The target is an antitoxin from Rhizobium, possibly a single domain of the full protein. Its binding site is a largely hydrophobic patch of β-strands bordered by loops with polar and positively charged side chains.

Target sequence: MLPKFVTAFLKSSGNQGVVVMEHDGTHRVIVVDQEALREMSNPPRADETRLQQSIGAICEIATTKILRGGRSPHSRIAVSASDVAAWKLDQSKLH

Starting minibinder, 83 residues: SNMTLEEMQAELERIKRRHREAKERGPAAVAEVIREAEELRRIVEDILHNPESQRRARRAFGPGAIAALYRIAAALEDIEEDQ

The two are predicted to dock like this:
């Protein structure tokens, strides 16, 4: 099932990014910490621009965690720097 | 609740200001503001968790309403966590 993007923004505190996607008919809230955002960019940055550029990857990572984890439809999905690193490794194997 | 999106946004800004002031006054004042934030967040999330309410909000407040509501909810959550 392909997720549908809803919205994304940095929290006003600046400590996390938020991505909302529709997956399997429900909205899923994804929280992305600063280290994950830095891991997704070169040079490493954790700003609004990096978040917007990374929406596709973030949604892909979150969808994988949903399918593996069996999380409830109301729980938030965390994307950590470890999740990003693993995703990047998987992407390199496709080349 | 019969709050418009503009009223919810204004209430959020008022809660933010009161939170900054309450931190100077002590834990009881902070607790009061946290309760106000929780009440508004519940109103916002009730809209976001119901597809019919989402459609009504989009119709009433415009195509950006859902995104704005998620931003409000996230800001309130930050206030509730910043005790």
């Amino acid at each position: 099932m392909l997720p549908k993007f809803v919205t994304a923004f940095l929290k006003s505190s600046g400590n996390q990014g938020v991505v909302v996607m529709e997956h399997d008919g429900t909205h899923r809230v994804i929280v992305v910490d600063q280290e994950a955002l830095r891991e997704m960019s070169n040079p490493p940055r954790a700003d609004e621009t990096r978040l917007q550029q990374s929406i596709g990857a973030i949604c892909e990572i979150a969808t994988t965690k949903i399918l593996r984890g069996g999380r409830s439809p109301h729980s938030r999905i965390a994307v950590s720097a470890s999740d990003v690193a693993a995703w990047k490794l998987d992407q390199s194997k496709l080349h | 609740s019969n709050m418009t999106l503009e009223e919810m946004q204004a209430e959020l800004e008022r809660i933010k200001r009161r939170h900054r002031e309450a931190k100077e006054r002590g834990p009881a004042a902070v607790a009061e503001v946290i309760r106000e934030a929780e009440e508004l967040r519940r109103i916002v999330e009730d809209i976001l968790h119901n597809p019919e309410s989402q459609r009504r909000a989009r119709r009433a407040f415009g195509p950006g309403a859902i995104a704005a509501l998620y931003r409000i909810a996230a800001a309130l959550e930050d206030i509730e966590e910043d005790q």

All structures and binding effects described here are computed predictions, and none has been measured.

The starting binder meets the site with helix 4. Its Tyr70 lies against target Thr7, Phe9, Val20, His27 and Val29, with binder Ala67, Arg71 and Ala74 packing alongside. Binder Glu77 and Asp78 form salt bridges with target Arg76 and Lys11, respectively. Each mutant is compared with the parent sequence, the best design up to that point, and all substitutions are in the binder.

## Mutant 1: positions 71 and 75

Arg71→Ile with Ala75→Tyr, both in helix 4, comes out far behind in the prediction. Arg71 rests on target Phe9 in the parent sequence, while Ala75 has no stable partner. The mutant cannot be placed reliably on the target, so its new contacts are unknown.

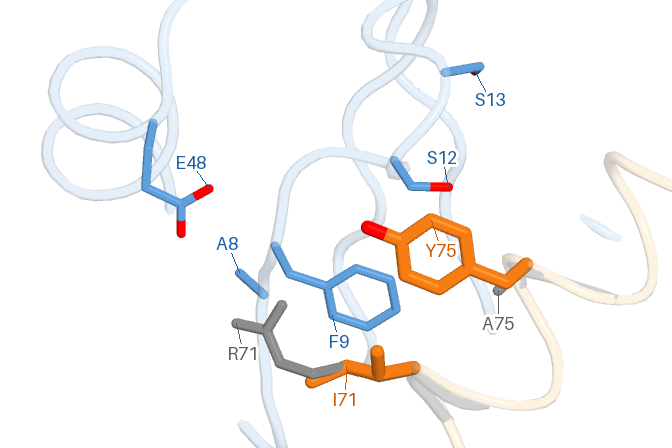
Arg71→Ile and Ala75→Tyr overlaid on the parent pose near target Phe9 and Ser12, with old side chains gray, new ones orange and target residues blue. In every panel, a dashed line is a polar contact in that particular model; a bond that most other predictions lack is treated as absent in the text.

## Mutant 2: positions 71 and 75

Pairing Arg71→Met with Ala75→Tyr also lands far behind, again without a dependable binding mode. Flexible methionine offers no rescue over branched isoleucine, which suggests a problem with losing arginine, adding a bulky tyrosine, or both.

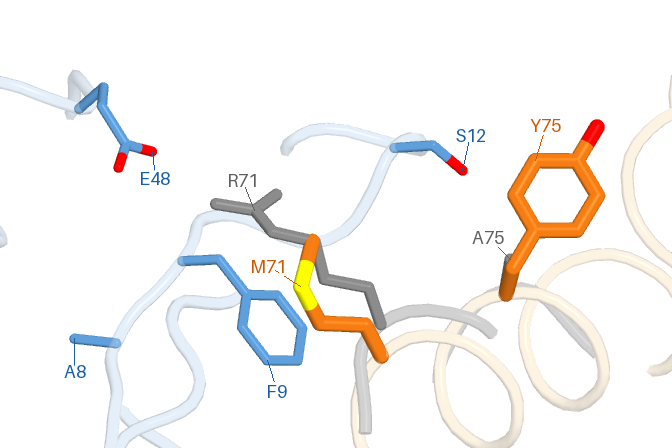
Arg71→Met and Ala75→Tyr beside target Ala8, Phe9 and Ser12.

## Mutant 3: positions 45 and 75

The prediction puts Glu45→Pro with Ala75→Leu far behind. Neither original residue holds a steady target contact, yet the mutant's placement is uncertain. Proline may disrupt helix 2, since it lacks a backbone hydrogen-bond donor, or position 75 may have little room.

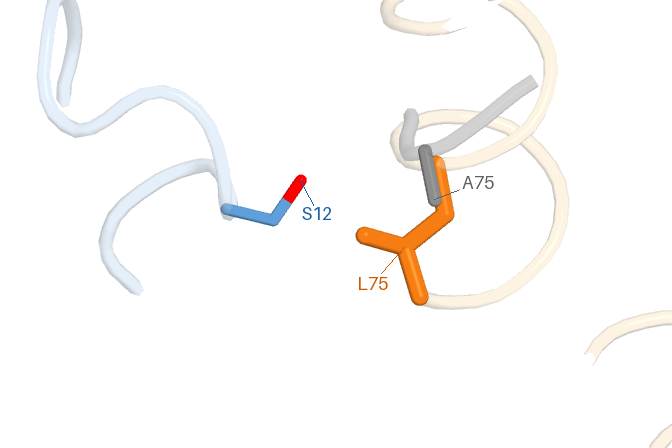
Ala75→Leu near target Ser12.

## Mutant 4: positions 67 and 77

Ala67→Ser with Glu77→Asp, both in helix 4, comes out ahead in the prediction and becomes the parent sequence. Serine keeps alanine's packing against target Thr7 and adds a hydrogen bond, a plausible benefit of pairing small polar side chains. The shorter aspartate preserves the salt bridge to target Arg76. Elsewhere, binder Gln54 gains a hydrogen bond to target His27, while binder Asp78 loses its packing against target Lys11. Neither substitution can be credited alone.

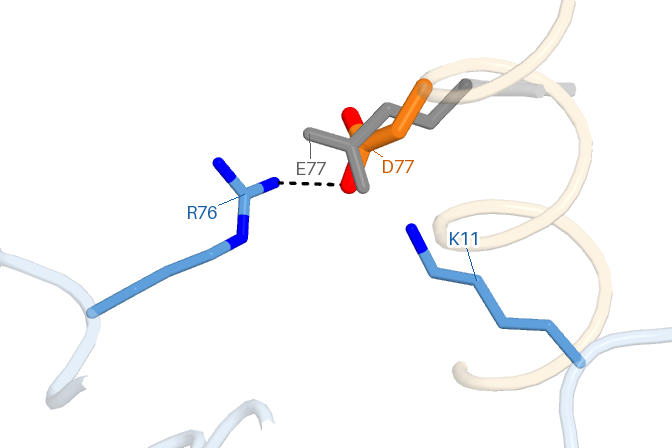
Glu77→Asp with target Lys11 and Arg76.

## Mutant 5: positions 40 and 54

Leu40→Phe with Gln54→Arg moves ahead in the prediction, and both are carried forward. Position 40, in helix 2, has no steady target contact before or after. In helix 3, arginine packs against target His27 in place of glutamine's hydrogen bond, and binder Asp77 gains a salt bridge to target Lys11. These contacts may explain the gain, though phenylalanine could also help within the binder.

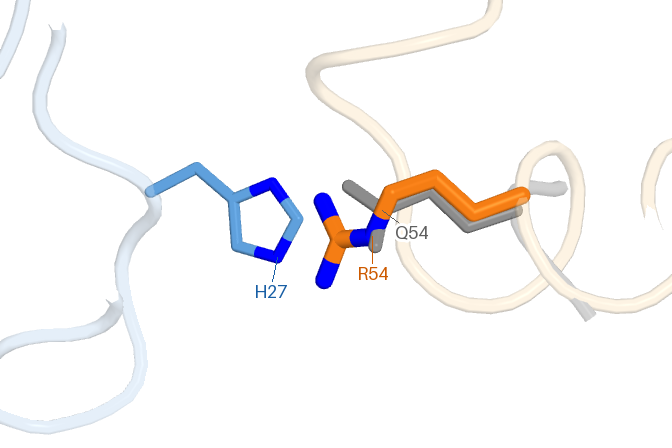
Gln54→Arg beside target His27.

## Mutant 6: positions 54 and 71

With Arg54→Ile and Arg71→Tyr, the design falls far behind in the prediction. Isoleucine only grazes target His27, probably because it lacks arginine's reach. Tyrosine still lies against target Phe9 and also meets Ser12, so an added contact does not guarantee a better design.

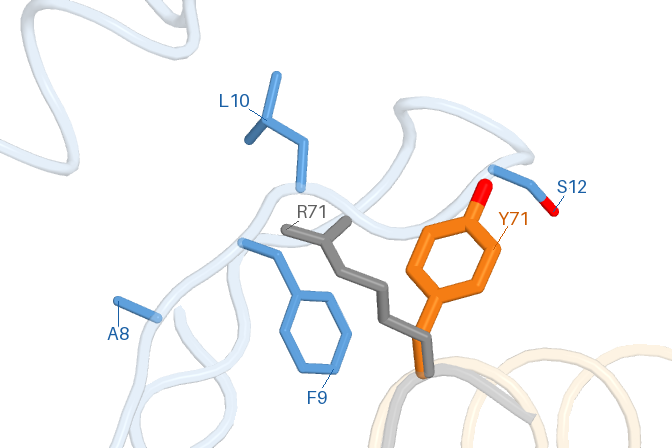
Arg71→Tyr near target Phe9 and Ser12.

## Mutant 7: positions 41 and 73

Arg41→Leu in helix 2 with Ala73→Leu in helix 4 comes out ahead, giving a new parent sequence. Neither old residue contacts the target steadily; both leucines brush target Arg76, while binder Asp77 loses its bridge to target Lys11. Such light contacts explain little, although removing a positive charge near Arg76 might ease repulsion.

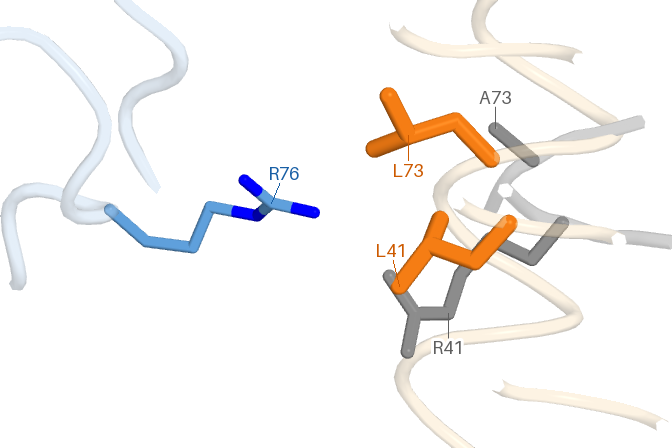
Arg41→Leu and Ala73→Leu with target Arg76.

## Mutant 8: positions 49 and 64

His49→Gly with Gly64→Asn comes out behind in the prediction. Glycine removes the side chain that helix 2 lays against target His74, and may also loosen that helix. Position 64, in helix 4, has no lasting target contact in either form.

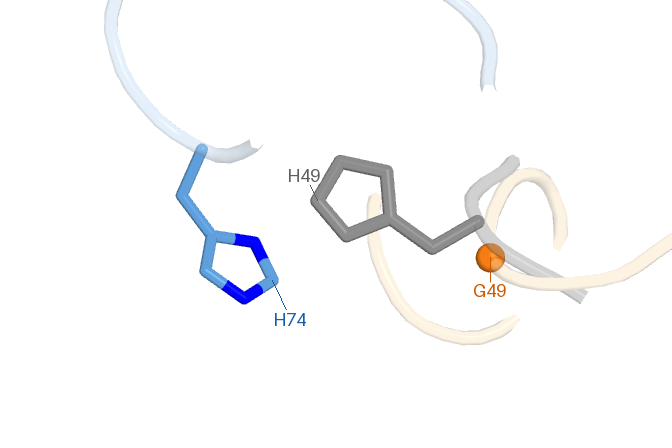
His49→Gly near target His74.

## Mutant 9: positions 41 and 54

Combining Leu41→Glu with Arg54→Val leaves the design far behind. Position 41 no longer brushes target Arg76, and position 54 loses target His27. A salt bridge that the parent sequence now makes between binder Glu45 and target Arg76 also disappears. Like isoleucine, valine may be too short at position 54.

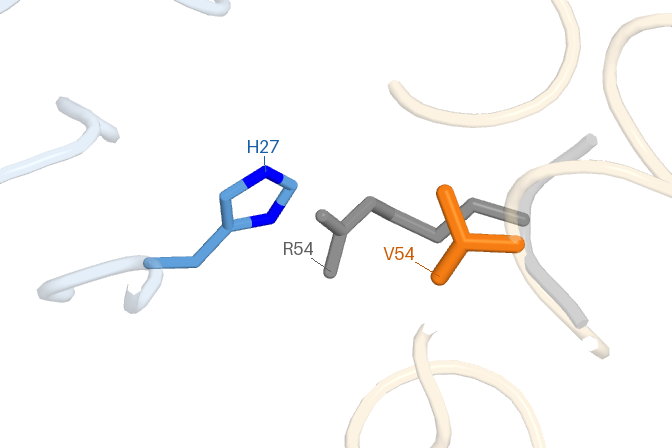
Arg54→Val with target His27.

## Mutant 10: positions 18 and 49

Arg18→Glu with His49→Gly finishes behind in the prediction. Position 18, in helix 1, engages the target in neither form. Packing on target His74 is lost again, as is the bridge from binder Glu45 to target Arg76. The similar result in mutant 8 points toward the shared glycine, without isolating it.

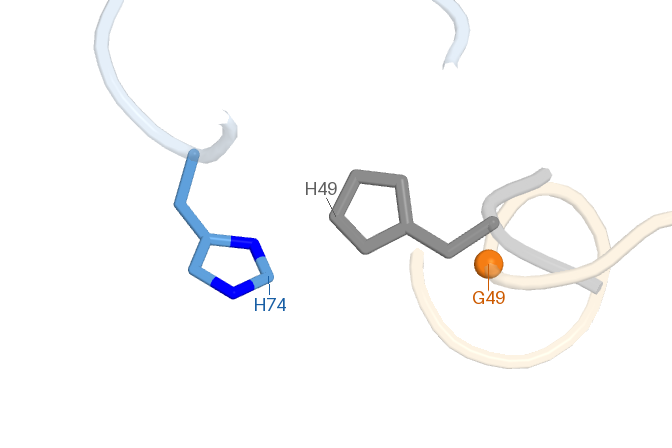
His49→Gly beside target His74.

## Mutant 11: positions 49 and 70

His49→Phe with Tyr70→Arg comes out far behind, with no reliable docking. In the parent sequence, His49 meets target His74, while Tyr70 covers the strand patch and hydrogen-bonds to target His27. A charged arginine probably suits that largely nonpolar surface poorly.

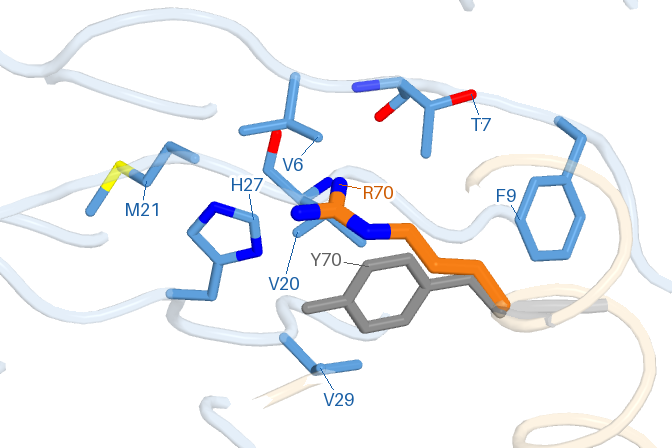
Tyr70→Arg overlaid on the parent pose among target Thr7, Phe9, Val20, His27 and Val29.

## Mutant 12: positions 71 and 73

The prediction places Arg71→Asn with Leu73→Gln far behind. Asparagine retains contact with target Phe9, and glutamine grazes target Val29 as well as Arg76, but binder His49 loses target His74. These modest changes do not fully explain the large drop; asparagine's low helix propensity may contribute.

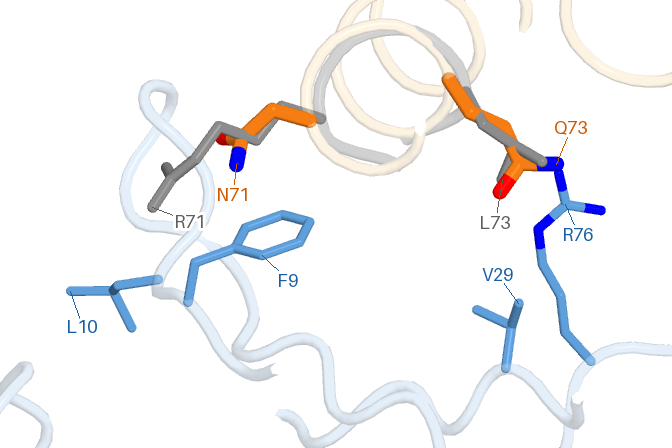
Arg71→Asn and Leu73→Gln with target Phe9, Val29 and Arg76.

## Mutant 13: positions 67 and 71

Ser67→Leu with Arg71→Leu falls far behind, and the modelled complex is too uncertain to read. Leucine cannot reproduce serine's side-chain hydrogen bond to target Thr7, and it may be a poor replacement for the long arginine against target Phe9.

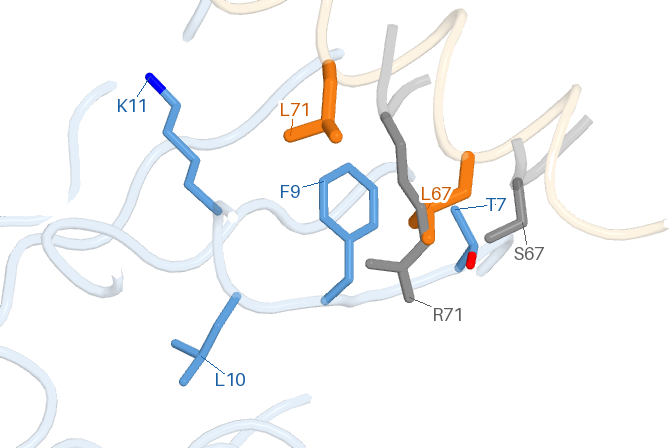
Ser67→Leu and Arg71→Leu near target Thr7 and Phe9.

## Mutant 14: positions 71 and 74

Arg71→Leu with Ala74→Tyr likewise ends far behind, without a trustworthy placement. The small Ala74 fits against target Phe9 and Lys11, so a tyrosine ring could crowd them. That effect cannot be separated from replacing binder Arg71.

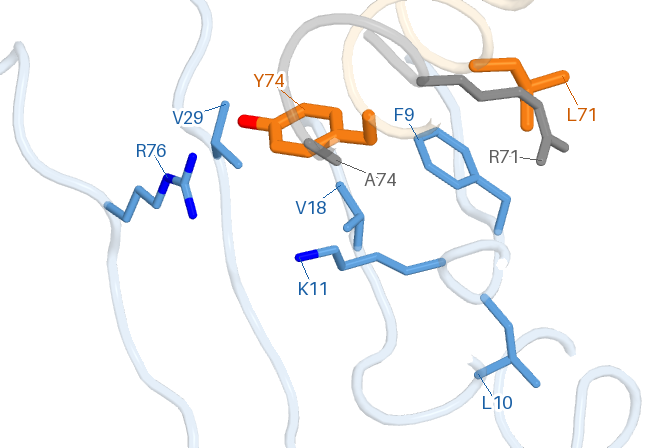
Ala74→Tyr and Arg71→Leu near target Phe9, Lys11 and Val18.

## Mutant 15: positions 41 and 70

Leu41→Tyr with Tyr70→Met comes out far behind in the prediction, and its contacts cannot be assigned. Leu41 only brushes target Arg76, so the extensively packed Tyr70 seems the greater loss. Methionine is hydrophobic but has neither a ring nor a hydroxyl.

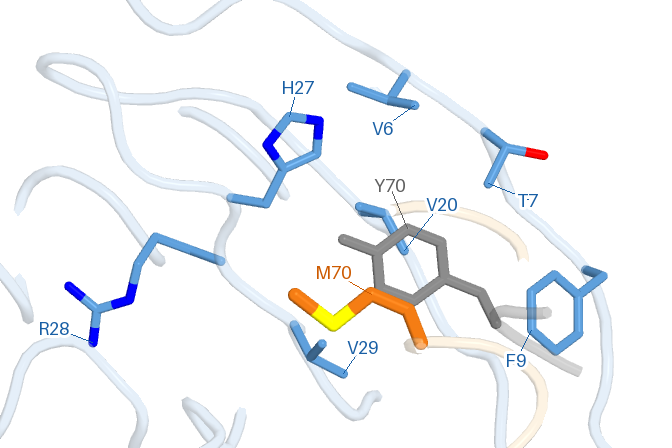
Tyr70→Met among target Phe9, Val20, His27 and Val29.

## Mutant 16: positions 41 and 70

Together, Leu41→Ile and Tyr70→Asn put the design far behind, with no convincing bound arrangement. The change near target Arg76 is conservative, which again casts suspicion on position 70. Asparagine can hydrogen-bond but is probably too small and polar to cover the strands.

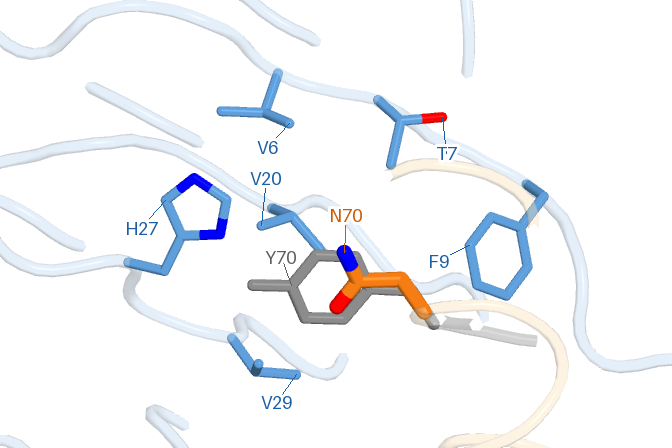
Tyr70→Asn among target Thr7, Phe9, Val20 and His27.

## Mutant 17: positions 48 and 67

Leu48→Phe with Ser67→Asp lands far behind and cannot be docked with confidence. Leu48, in helix 2, lightly touches target His27, where a larger ring might not fit. Aspartate replaces the neutral partner of target Thr7 with a charge that may be costly to bury.

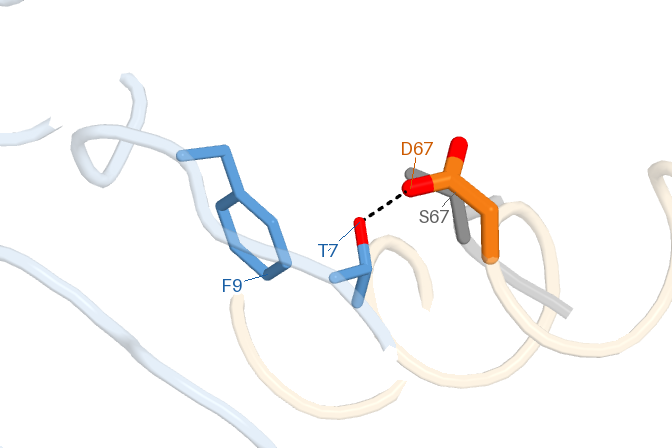
Ser67→Asp near target Thr7 and Phe9.

## Mutant 18: positions 71 and 77

Arg71→Asp with Asp77→Leu comes out far behind in the prediction. Position 71 loses target Phe9, and position 77 trades its salt bridge with target Arg76 for packing against Val18. The binder shifts: its Ser67 loses the hydrogen bond to target Thr7, and its Tyr70 leaves target Phe9 and Val29. The original charged residues may help hold helix 4 in register.

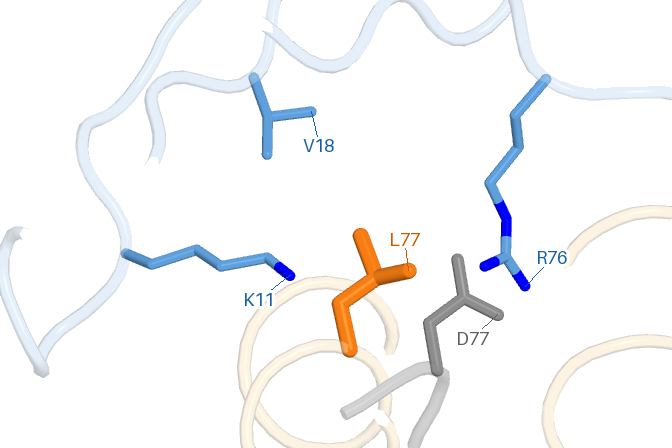
Asp77→Leu with target Lys11, Val18 and Arg76.

## The resulting design

Mutant 7 is the best overall, far ahead of the starting design in the prediction and with a confidently modelled interface. It carries Leu40→Phe, Arg41→Leu, Gln54→Arg, Ala67→Ser, Ala73→Leu and Glu77→Asp.

Final sequence: SNMTLEEMQAELERIKRRHREAKERGPAAVAEVIREAEEFLRIVEDILHNPESRRRARRAFGPGAISALYRILAALDDIEEDQ

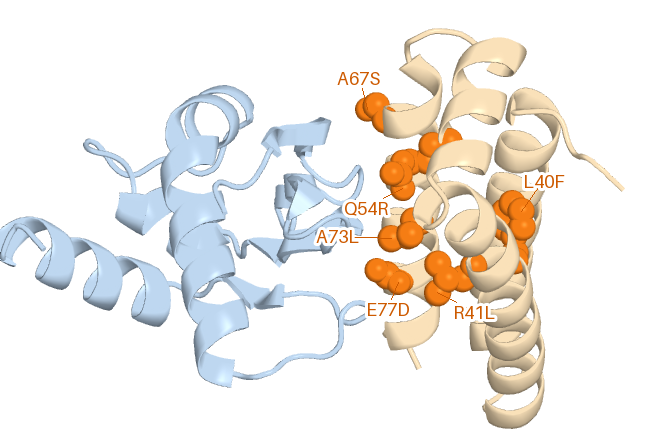
The final complex, with the target pale blue, the binder pale orange and side chains that differ from the start as orange spheres.

The predictions favor a helix that lays Tyr70 across the target's strands, with a hydrogen bond to His27. Around it, they favor a small, neutral hydrogen-bonding residue at 67 for target Thr7, arginine at 71 against target Phe9, and a small residue at 74 beside target Phe9 and Lys11. At the rim, acidic binder residues at 45 and 77 pair with target Arg76, and another at 78 pairs with Lys11. Binder His49 and the long Arg54 add packing against target His74 and His27, while leucines at 41 and 73 suit the edge near target Arg76.

Because the substitutions come in pairs, these individual preferences remain inferences. The predictions disfavor the tested replacements of Tyr70 and Arg71, glycine at 49, short branched residues at 54, proline at 45, bulk or negative charge at 67, and large side chains at 74 and 75.